Substitutions in a nanobody against the tail assembly chaperone of Bifidobacterium pullorum

A single phenylalanine on the target meets three nanobody side chains at once, which makes it the most distinctive feature of this site. It belongs to the tail assembly chaperone of Bifidobacterium pullorum, and the binder is a nanobody. Every structure and every effect on binding described here was computed by a prediction model, not measured in a laboratory.

Target sequence: MTAKNKKTDNVTETLDDIKTRIEVLHDLPDLTPPNRLNVRQSGETAVTYEMVREAFTQMQEDKDSDLTVTAAVSYINEKMDAWMRLVAVDEAKYDEWAQGREPFELAGAFIALIGFYKGELGKSRRSAKPTPAAESN
Starting nanobody sequence: QVQLQESGGGLVQAGGSLRLSCVASGRTFGNILDVWFRQAPGKERKFVAAISGKVIQYAESVKGRFTISRDNAKNTVHLQMNSLKPEDTAVYYCHSFDFEEFESYWGKGTQVTVSS

A model of the two together, with the target as the first chain:
Amino acid sequence: MTAKNKKTDNVTETLDDIKTRIEVLHDLPDLTPPNRLNVRQSGETAVTYEMVREAFTQMQEDKDSDLTVTAAVSYINEKMDAWMRLVAVDEAKYDEWAQGREPFELAGAFIALIGFYKGELGKSRRSAKPTPAAESN
Amino acid sequence: QVQLQESGGGLVQAGGSLRLSCVASGRTFGNILDVWFRQAPGKERKFVAAISGKVIQYAESVKGRFTISRDNAKNTVHLQMNSLKPEDTAVYYCHSFDFEEFESYWGKGTQVTVSS
């Protein structure tokens, strides 16, 4: 039984709303908003989302390793770091924000971000009126 | 609407024990990673322990002294803290990752104070 996706069903959140409700993200530098992603950024968003989901599934299958959770978090953070560099308006500011953060706390912020972006892609792919692609930084 | 509530904090002397609980209200189903963090005054929030199904991980600083467990029937995560040290003094937060909904939730925190 799957819990409902309340974000998709009830209220349209903005990126600023996500950054406000998640403490770690309060000072996150600007990202290209979901409705302004170019084709490469949109494709990598979908791919990254699936990589993160699959890493968690594989972690659950490895019951005998004290390092399994840490390895999964490290993999998730690696894939999310690549995605963040692709969508950050200013990569150097992102680097500064990310420096030295605790890996599990960082992963929590990252999964919320990729989940939000993936959910918004479904909305922005409506055929009624595509948003013109923004130039990547 | 998932809400997390911690309890079990308090003041304890070094060498003592405390048991923290984090109760999730609102239904959470499958694909959950639960984590305890702690934050000492003026310091960064730090990882303490994580549990997802049968998979468990501890920070090196608490390994052997702390035990994380989950009671799925009560939707509760516990942190048994033994052999407490003044360095364990912090606000302890529970945090839940939901990989089905790609959401995360924070508790409000519970204070643990270990006196020498």

Numbering runs sequentially along each chain. The distinctive residue is target Phe104, met by binder Val35, Phe37 and Phe47. Around it, target helices offered a largely hydrophobic surface, with charged Arg21 and Glu23 at its edge. Binder CDR3 covered much of that surface, while CDR1 and CDR2 reached target Phe56, Val69 and Thr70. Each candidate below was compared with the incumbent, the best design so far, and replaced it only if predicted affinity was higher.

Candidate 1 combined p.Leu33Gln in CDR1 with p.Phe102Tyr in CDR3. Leu33 had rested against target Phe56 and Val69, and Phe102 against Tyr49, Val52, Arg53, Ile111, Ile114 and Gly115. Predicted affinity was much lower, so the incumbent stayed. The model found no reliable placement; a polar glutamine probably suited the greasy Leu33 site poorly, though the pair was not separated.

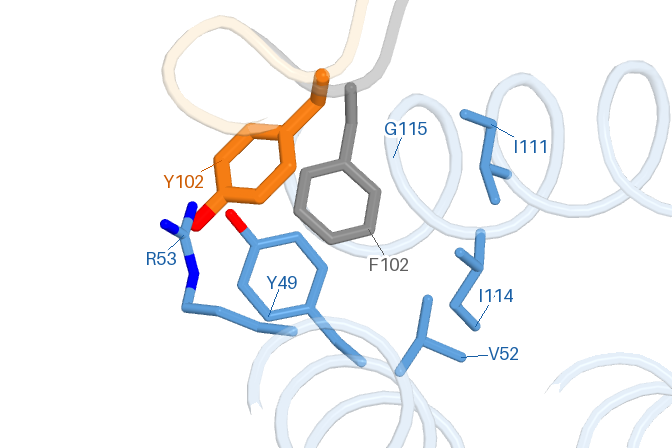
Binder p.Phe102Tyr laid onto the earlier pose, with the old side chain gray, the new one orange and target Tyr49, Val52, Arg53, Ile111, Ile114 and Gly115 blue. The close-ups each come from a single predicted structure, whose polar contacts are dashed; only those that persist from model to model count as bonds in the text.

Candidate 2 carried one substitution, p.Gln57Asp in CDR2. Gln57 had lain against target Val69 and hydrogen-bonded to Thr70. The change was computed to be strongly unfavorable, and the incumbent was kept. No trustworthy pose emerged, so the contacts offered no explanation.

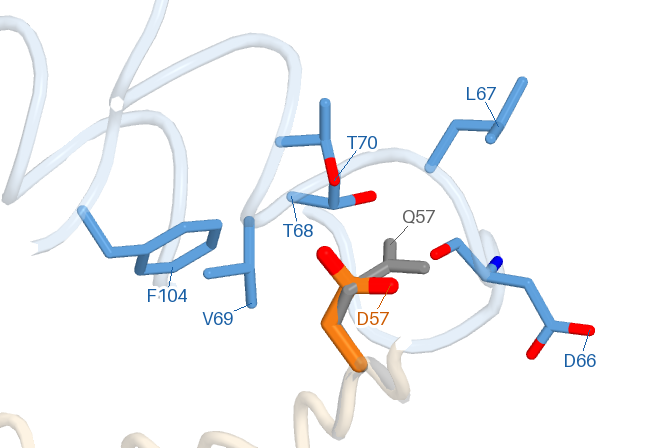
Binder p.Gln57Asp laid onto the earlier pose, near target Asp66, Leu67, Thr68, Val69, Thr70 and Phe104.

Candidate 3 paired p.Asn31Val in CDR1 with p.Ala50Phe in CDR2. Asn31 had touched target Phe56, while Ala50 made only marginal contact with Val69 and Phe104. Predicted affinity decreased sharply, leaving the incumbent in place. The new contacts could not be resolved; phenylalanine is far bulkier than alanine and may not have fitted.

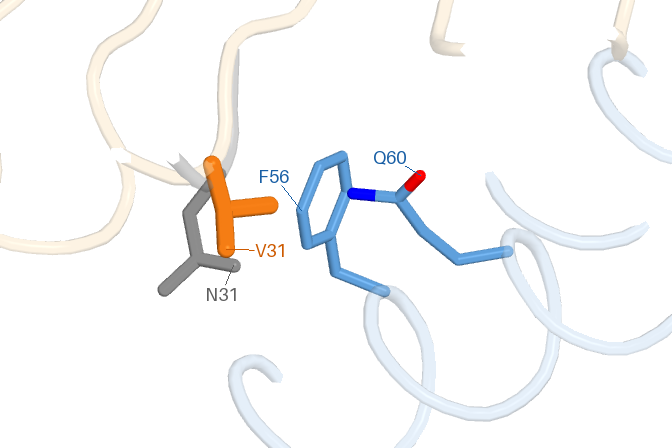
Binder p.Asn31Val laid onto the earlier pose, beside target Phe56 and Gln60.

Candidate 4 changed two CDR3 aromatics, p.Phe97Trp and p.Phe99Arg. Phe97 had sat against target Ala107, Gly108 and Ile111, and Phe99 against Val52, Phe56, Ile76 and Ile111. The pair was computed to be highly unfavorable and was not carried forward. The predicted pose was unreliable, perhaps because arginine brought charge to Phe99's mostly hydrophobic surroundings.

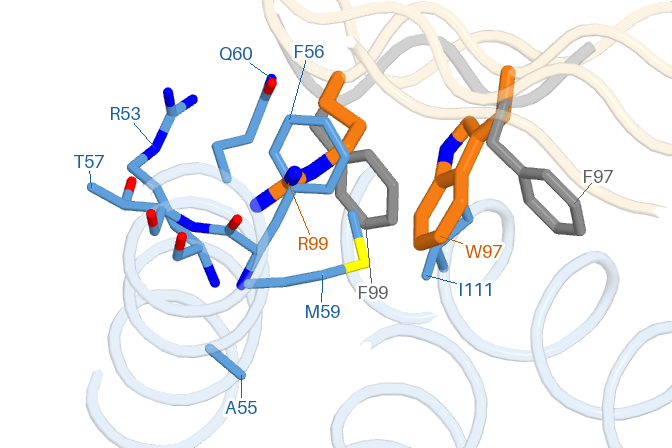
Binder p.Phe97Trp and p.Phe99Arg laid onto the earlier pose, with target Arg53, Ala55, Phe56, Thr57, Met59, Gln60 and Ile111.

Candidate 5 joined p.Asn31Thr in CDR1 to p.Glu103Pro in CDR3. Asn31 had contacted target Phe56, and Glu103 had formed a salt bridge with Arg21. Predicted affinity was again much lower, and the incumbent remained. Proline cannot carry the charge that paired with Arg21, but with no dependable pose the cause stayed open.

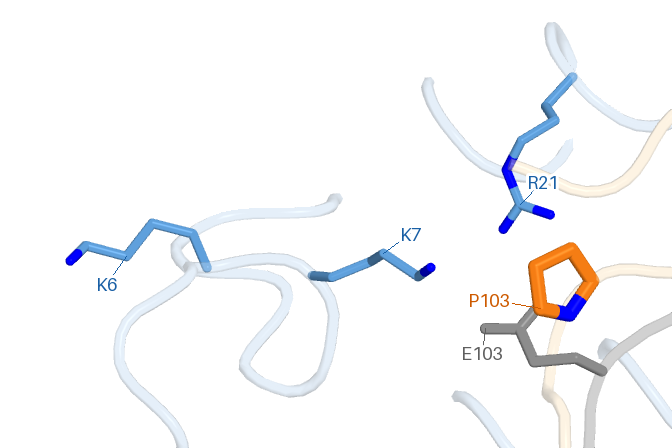
Binder p.Glu103Pro near target Lys6, Lys7 and Arg21.

Candidate 6 brought together p.Val55Lys in CDR2 and p.Phe102Met in CDR3. Val55 had touched target Thr68 and Val69; Phe102 had the broad set of contacts described for candidate 1. Predicted affinity increased greatly, and this design became the incumbent. Lys55 lay against target Met59 and its side chain hydrogen-bonded to the backbone of Leu67. Met102 kept Tyr49, Val52, Arg53 and Ile111, while the backbone of Phe99 gained a hydrogen bond to Arg53. Lysine's new hydrogen bond may have helped, but the two substitutions could not be credited separately.

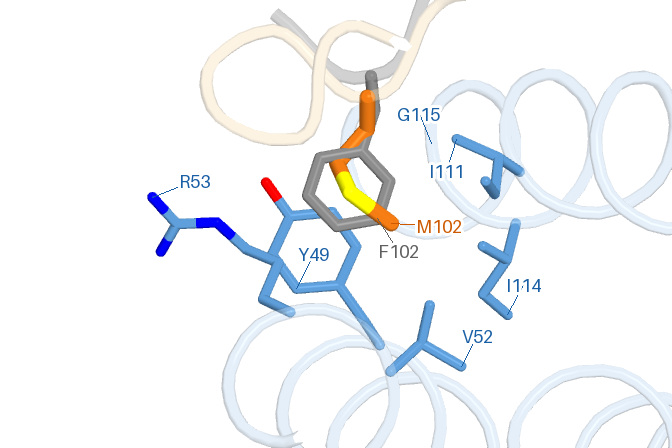
Binder p.Phe102Met with target Tyr49, Val52, Arg53, Ile111, Ile114 and Gly115.

Candidate 7 tested p.Gln57Asp on the new incumbent, together with p.Glu103Asp. Gln57 now touched and hydrogen-bonded to target Thr70, and Glu103 held its salt bridge with Arg21. The pair was computed to be favorable and became the incumbent. Asp57 contacted Val69 and hydrogen-bonded to both the side chain and the backbone of Thr70; Asp103 preserved the salt bridge, though Asn31 lost a hydrogen bond to Thr57. The added bond at Thr70 may have contributed. The contacts did not show why p.Gln57Asp had fared so differently in the starting design.

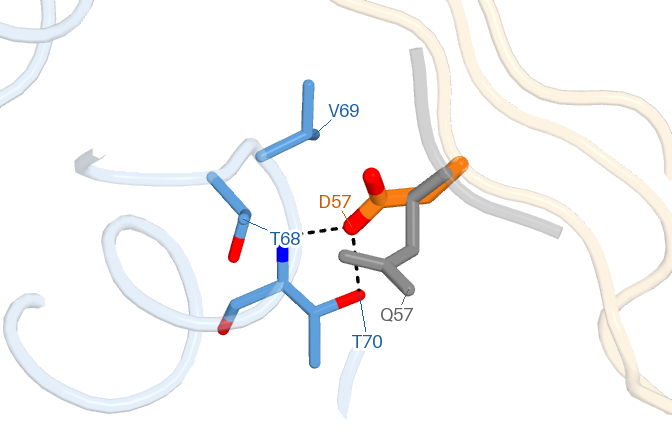
Binder p.Gln57Asp with target Thr68, Val69 and Thr70.

Candidate 8 carried p.Leu33Gly and p.Asp103Ser. Leu33 had rested on target Phe56 and Val69, and Asp103 had paired with Arg21. Predicted affinity was far lower, so the incumbent was retained. The model gave no firm placement; glycine has no side chain to fill Leu33's space, a possible part of the loss.

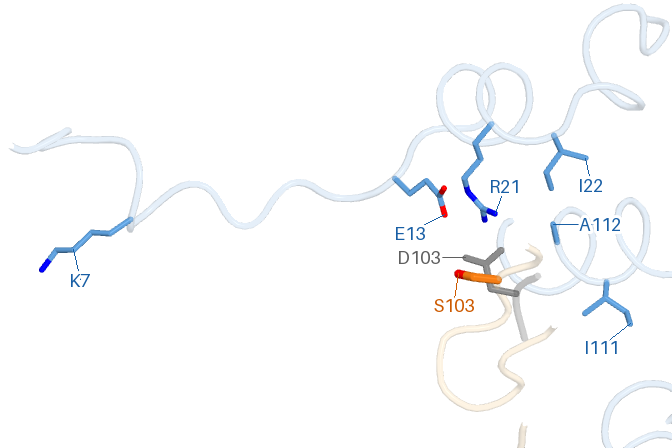
Binder p.Asp103Ser near target Lys7, Glu13, Arg21, Ile22, Ile111 and Ala112.

Candidate 9 held p.Leu33Tyr and p.Glu101Thr. Leu33 had the same two target contacts, whereas Glu101, in CDR3, had no steady one. This combination was computed to be severely unfavorable and was dropped. Its pose was too uncertain to read, but tyrosine is larger and more polar than leucine, which may have counted against it.

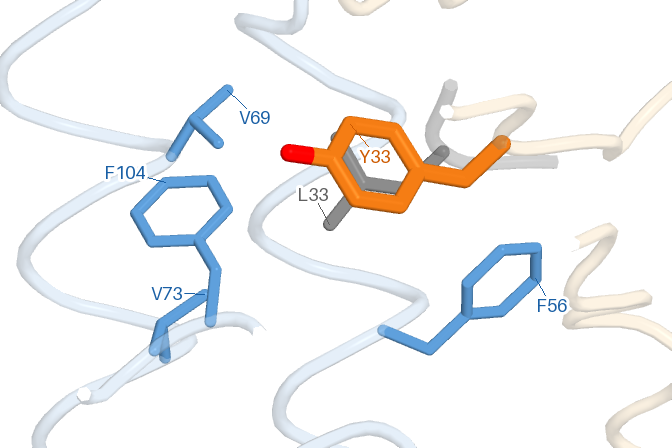
Binder p.Leu33Tyr near target Phe56, Val69, Val73 and Phe104.

Candidate 10 altered CDR1 twice, with p.Leu33Ala and p.Val35Thr. Leu33 had covered target Phe56 and Val69, and Val35 had touched Phe104. Predicted affinity fell steeply, and the incumbent stood. No credible pose was obtained; a smaller side chain at 33 and a more polar one at 35 would both be expected to weaken hydrophobic contact.

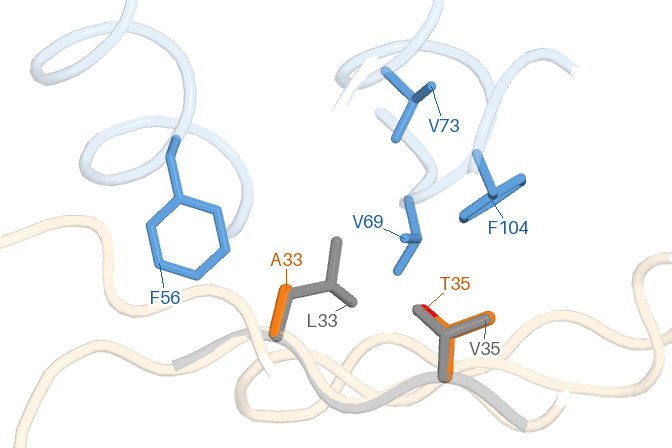
Binder p.Leu33Ala and p.Val35Thr laid onto the earlier pose, with target Phe56, Val69, Val73 and Phe104.

Candidate 11 made the lone substitution p.Asn31Leu, where asparagine had touched target Phe56. It was computed to be neutral, and the incumbent was kept. Leu31 also rested on Phe56, and that shared contact probably explains the small effect.

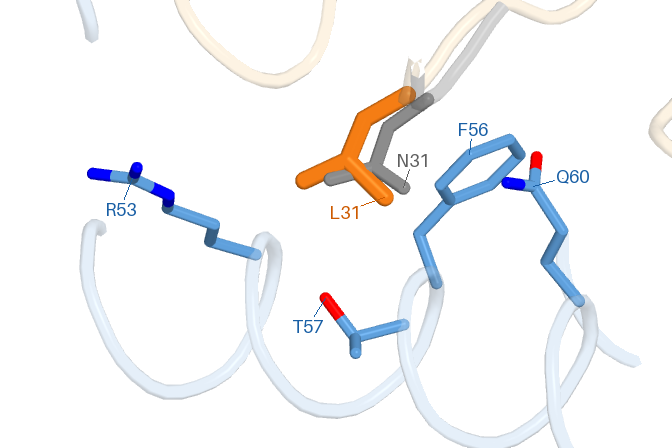
Binder p.Asn31Leu near target Arg53, Phe56, Thr57 and Gln60.

Candidate 12 carried only p.Phe97Ile, replacing an aromatic ring that lay against target Ala107, Gly108 and Ile111. Predicted affinity was higher, and the design became the incumbent. Ile97 kept all three contacts; Leu33 gained Phe104 and Phe37 gained Glu102, while Met102 lost Val52. The smaller, still hydrophobic side chain may simply have fitted better.

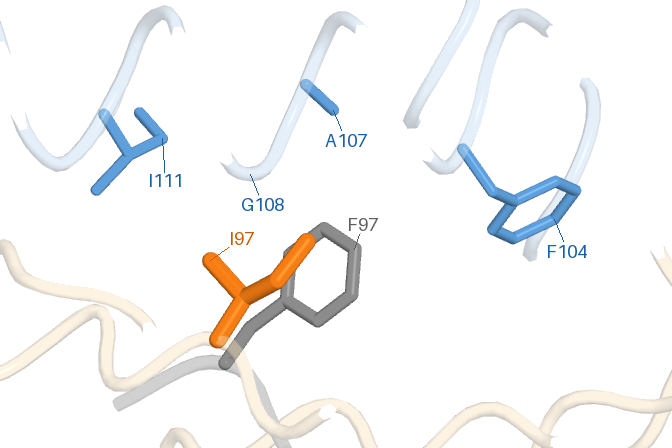
Binder p.Phe97Ile with target Phe104, Ala107, Gly108 and Ile111.

Candidate 13 combined p.Ile32Leu with p.Asp103Gly. Ile32 had only grazed target Phe56 and Gln60; Asp103 paired with Arg21 but also lay near the like-charged Glu13. Predicted affinity was lower, and the incumbent remained. Leu32 behaved as isoleucine had, while Gly103 just reached Ile111. Phe99 gained Val52 and Met102 gained Gly115, but Leu33 lost Val69, which may have contributed.

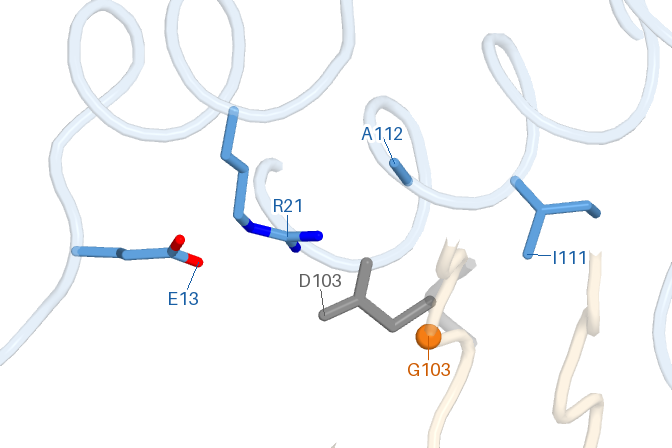
Binder p.Asp103Gly near target Glu13, Arg21, Ile111 and Ala112.

Candidate 14 placed glycine at two neighboring CDR3 positions, p.Asp103Gly and p.Ser104Gly. Asp103 had its salt bridge with target Arg21. Ser104 hydrogen-bonded through its backbone to Arg21 and through its side chain to the backbone of Gly108. The pair was computed to be very unfavorable and was not adopted. Gly104 kept only a backbone-to-backbone bond with Gly108, and Met102 lost Arg53 and Ile111. Glycine's inability to replace the serine side-chain bond was a likely factor.

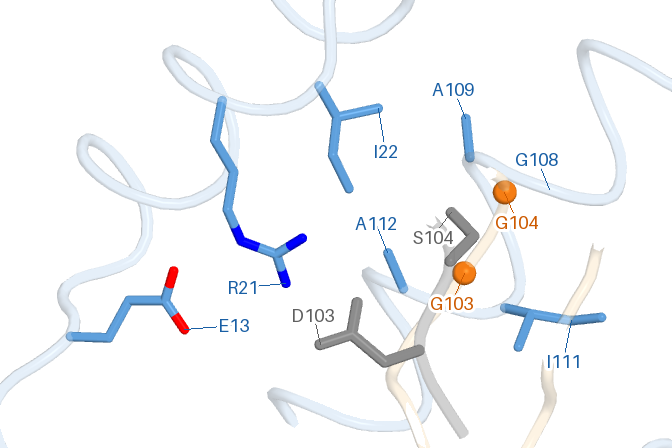
Binder p.Asp103Gly and p.Ser104Gly with target Glu13, Arg21, Ile22, Gly108, Ala109, Ile111 and Ala112.

Candidate 15 joined p.Lys55Leu to p.Met102Ile. Lys55 had touched target Met59 and hydrogen-bonded to the backbone of Ser65 and Leu67; Met102 had met Tyr49, Arg53 and Ile111. Predicted affinity decreased, so the incumbent held. Ile102 kept those contacts and added Ile114 and Gly115, but Leu55 only skimmed Gln60, Leu67 and Val69. Leucine cannot form lysine's side-chain hydrogen bonds, a plausible reason for the loss.

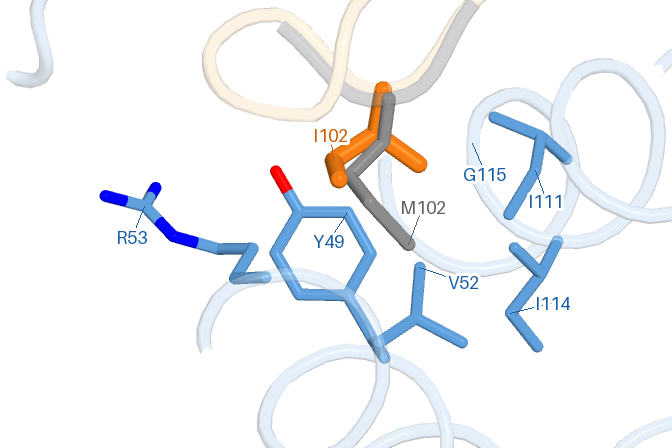
Binder p.Met102Ile with target Tyr49, Val52, Arg53, Ile111, Ile114 and Gly115.

Candidate 16 paired p.Phe99Val with p.Glu100Gly. Phe99 had lain against target Phe56, Ile76 and Ile111, and Glu100 had formed a salt bridge with Arg53. The result was computed to be unfavorable, and the incumbent was kept. Val99 reached Arg53 and Phe56 but not the two isoleucines, and Gly100 made no steady contact. Lost hydrophobic surface and lost charge pairing may both have mattered.

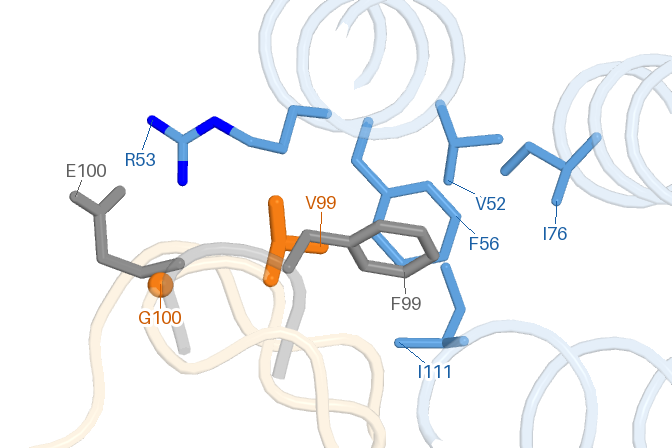
Binder p.Phe99Val and p.Glu100Gly with target Val52, Arg53, Phe56, Ile76 and Ile111.

Candidate 17 carried p.Asp103Asn alone, at the residue paired with target Arg21 and close to Glu13. Predicted affinity was essentially unchanged, and the incumbent stayed. Asn103 hydrogen-bonded to Arg21, and binder Tyr105 now touched Arg21 too. These contacts may have offset the lost salt bridge.

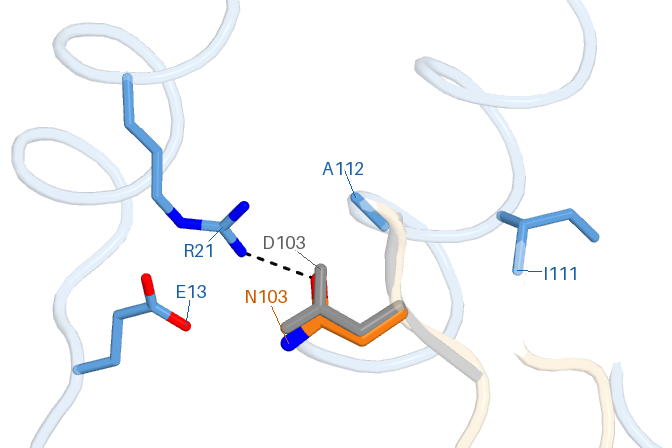
Binder p.Asp103Asn near target Glu13, Arg21, Ile111 and Ala112.

Candidate 18 changed the same aspartate by p.Asp103Ser, again removing its charge from between target Arg21 and Glu13. The substitution was computed to be neutral and was not carried forward. Ser103 made only slight contact with Arg21, Ile111 and Ala112, while Tyr105 again gained Arg21, which may have compensated.

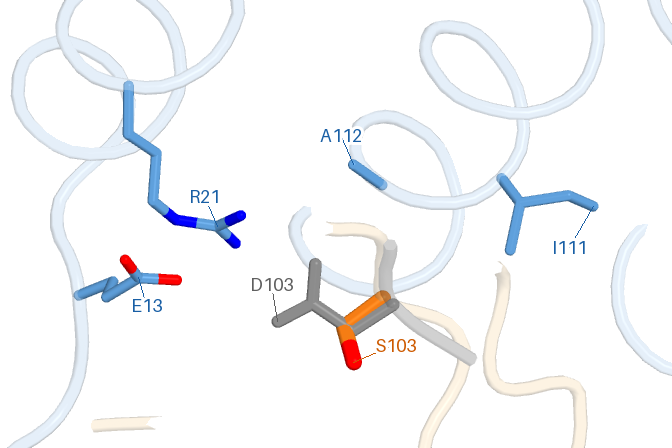
Binder p.Asp103Ser near target Glu13, Arg21, Ile111 and Ala112.

The overall best was therefore candidate 12, with p.Val55Lys, p.Gln57Asp, p.Phe97Ile, p.Phe102Met and p.Glu103Asp relative to the start. Its predicted affinity was much higher than that of the starting design.

Best nanobody sequence: QVQLQESGGGLVQAGGSLRLSCVASGRTFGNILDVWFRQAPGKERKFVAAISGKKIDYAESVKGRFTISRDNAKNTVHLQMNSLKPEDTAVYYCHSIDFEEMDSYWGKGTQVTVSS

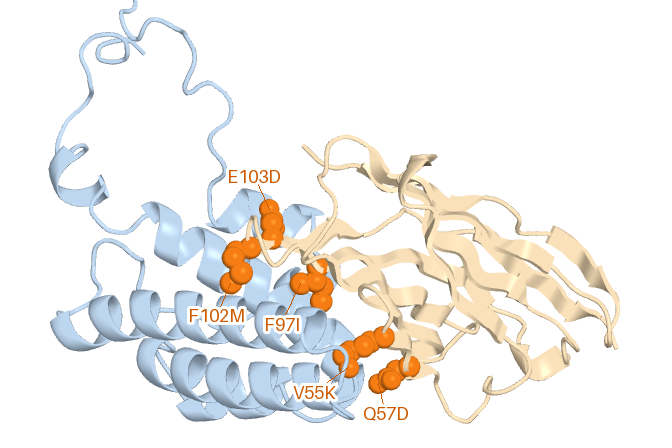
The whole complex, with the target pale blue, the nanobody pale orange and the side chains that differ from the start as orange spheres.

What this target wants, according to the predictions, is a hydrophobic center with well-placed polar contacts around it. Leucine was favored at binder position 33, against target Phe56, Val69 and Phe104: glutamine, glycine, tyrosine and alanine all came in heavily losing pairs, though never alone. Phenylalanine at 99 looked similarly valuable, with the same caution. At 97, isoleucine beat phenylalanine in a clean comparison, so a compact hydrophobic side chain is preferred beside Ala107 and Gly108.

In CDR2, lysine at 55 suited the backbone of Ser65 and Leu67, and aspartate at 57 suited Thr70, but aspartate's benefit appeared only in the improved design and alongside another change. Methionine at 102 arrived with Lys55, so its own share is unknown. Serine at 104 and glutamate at 100 are worth keeping for their polar contacts with Gly108 and Arg53, though their replacements were also tested only in pairs.

Position 103 tolerated aspartate, asparagine or serine, while glycine and proline there appeared only in losing combinations. Position 31 accepted leucine as readily as asparagine. The predictions advise against putting polar or poorly sized side chains into the hydrophobic center, and against giving up side-chain hydrogen bonds at its edge.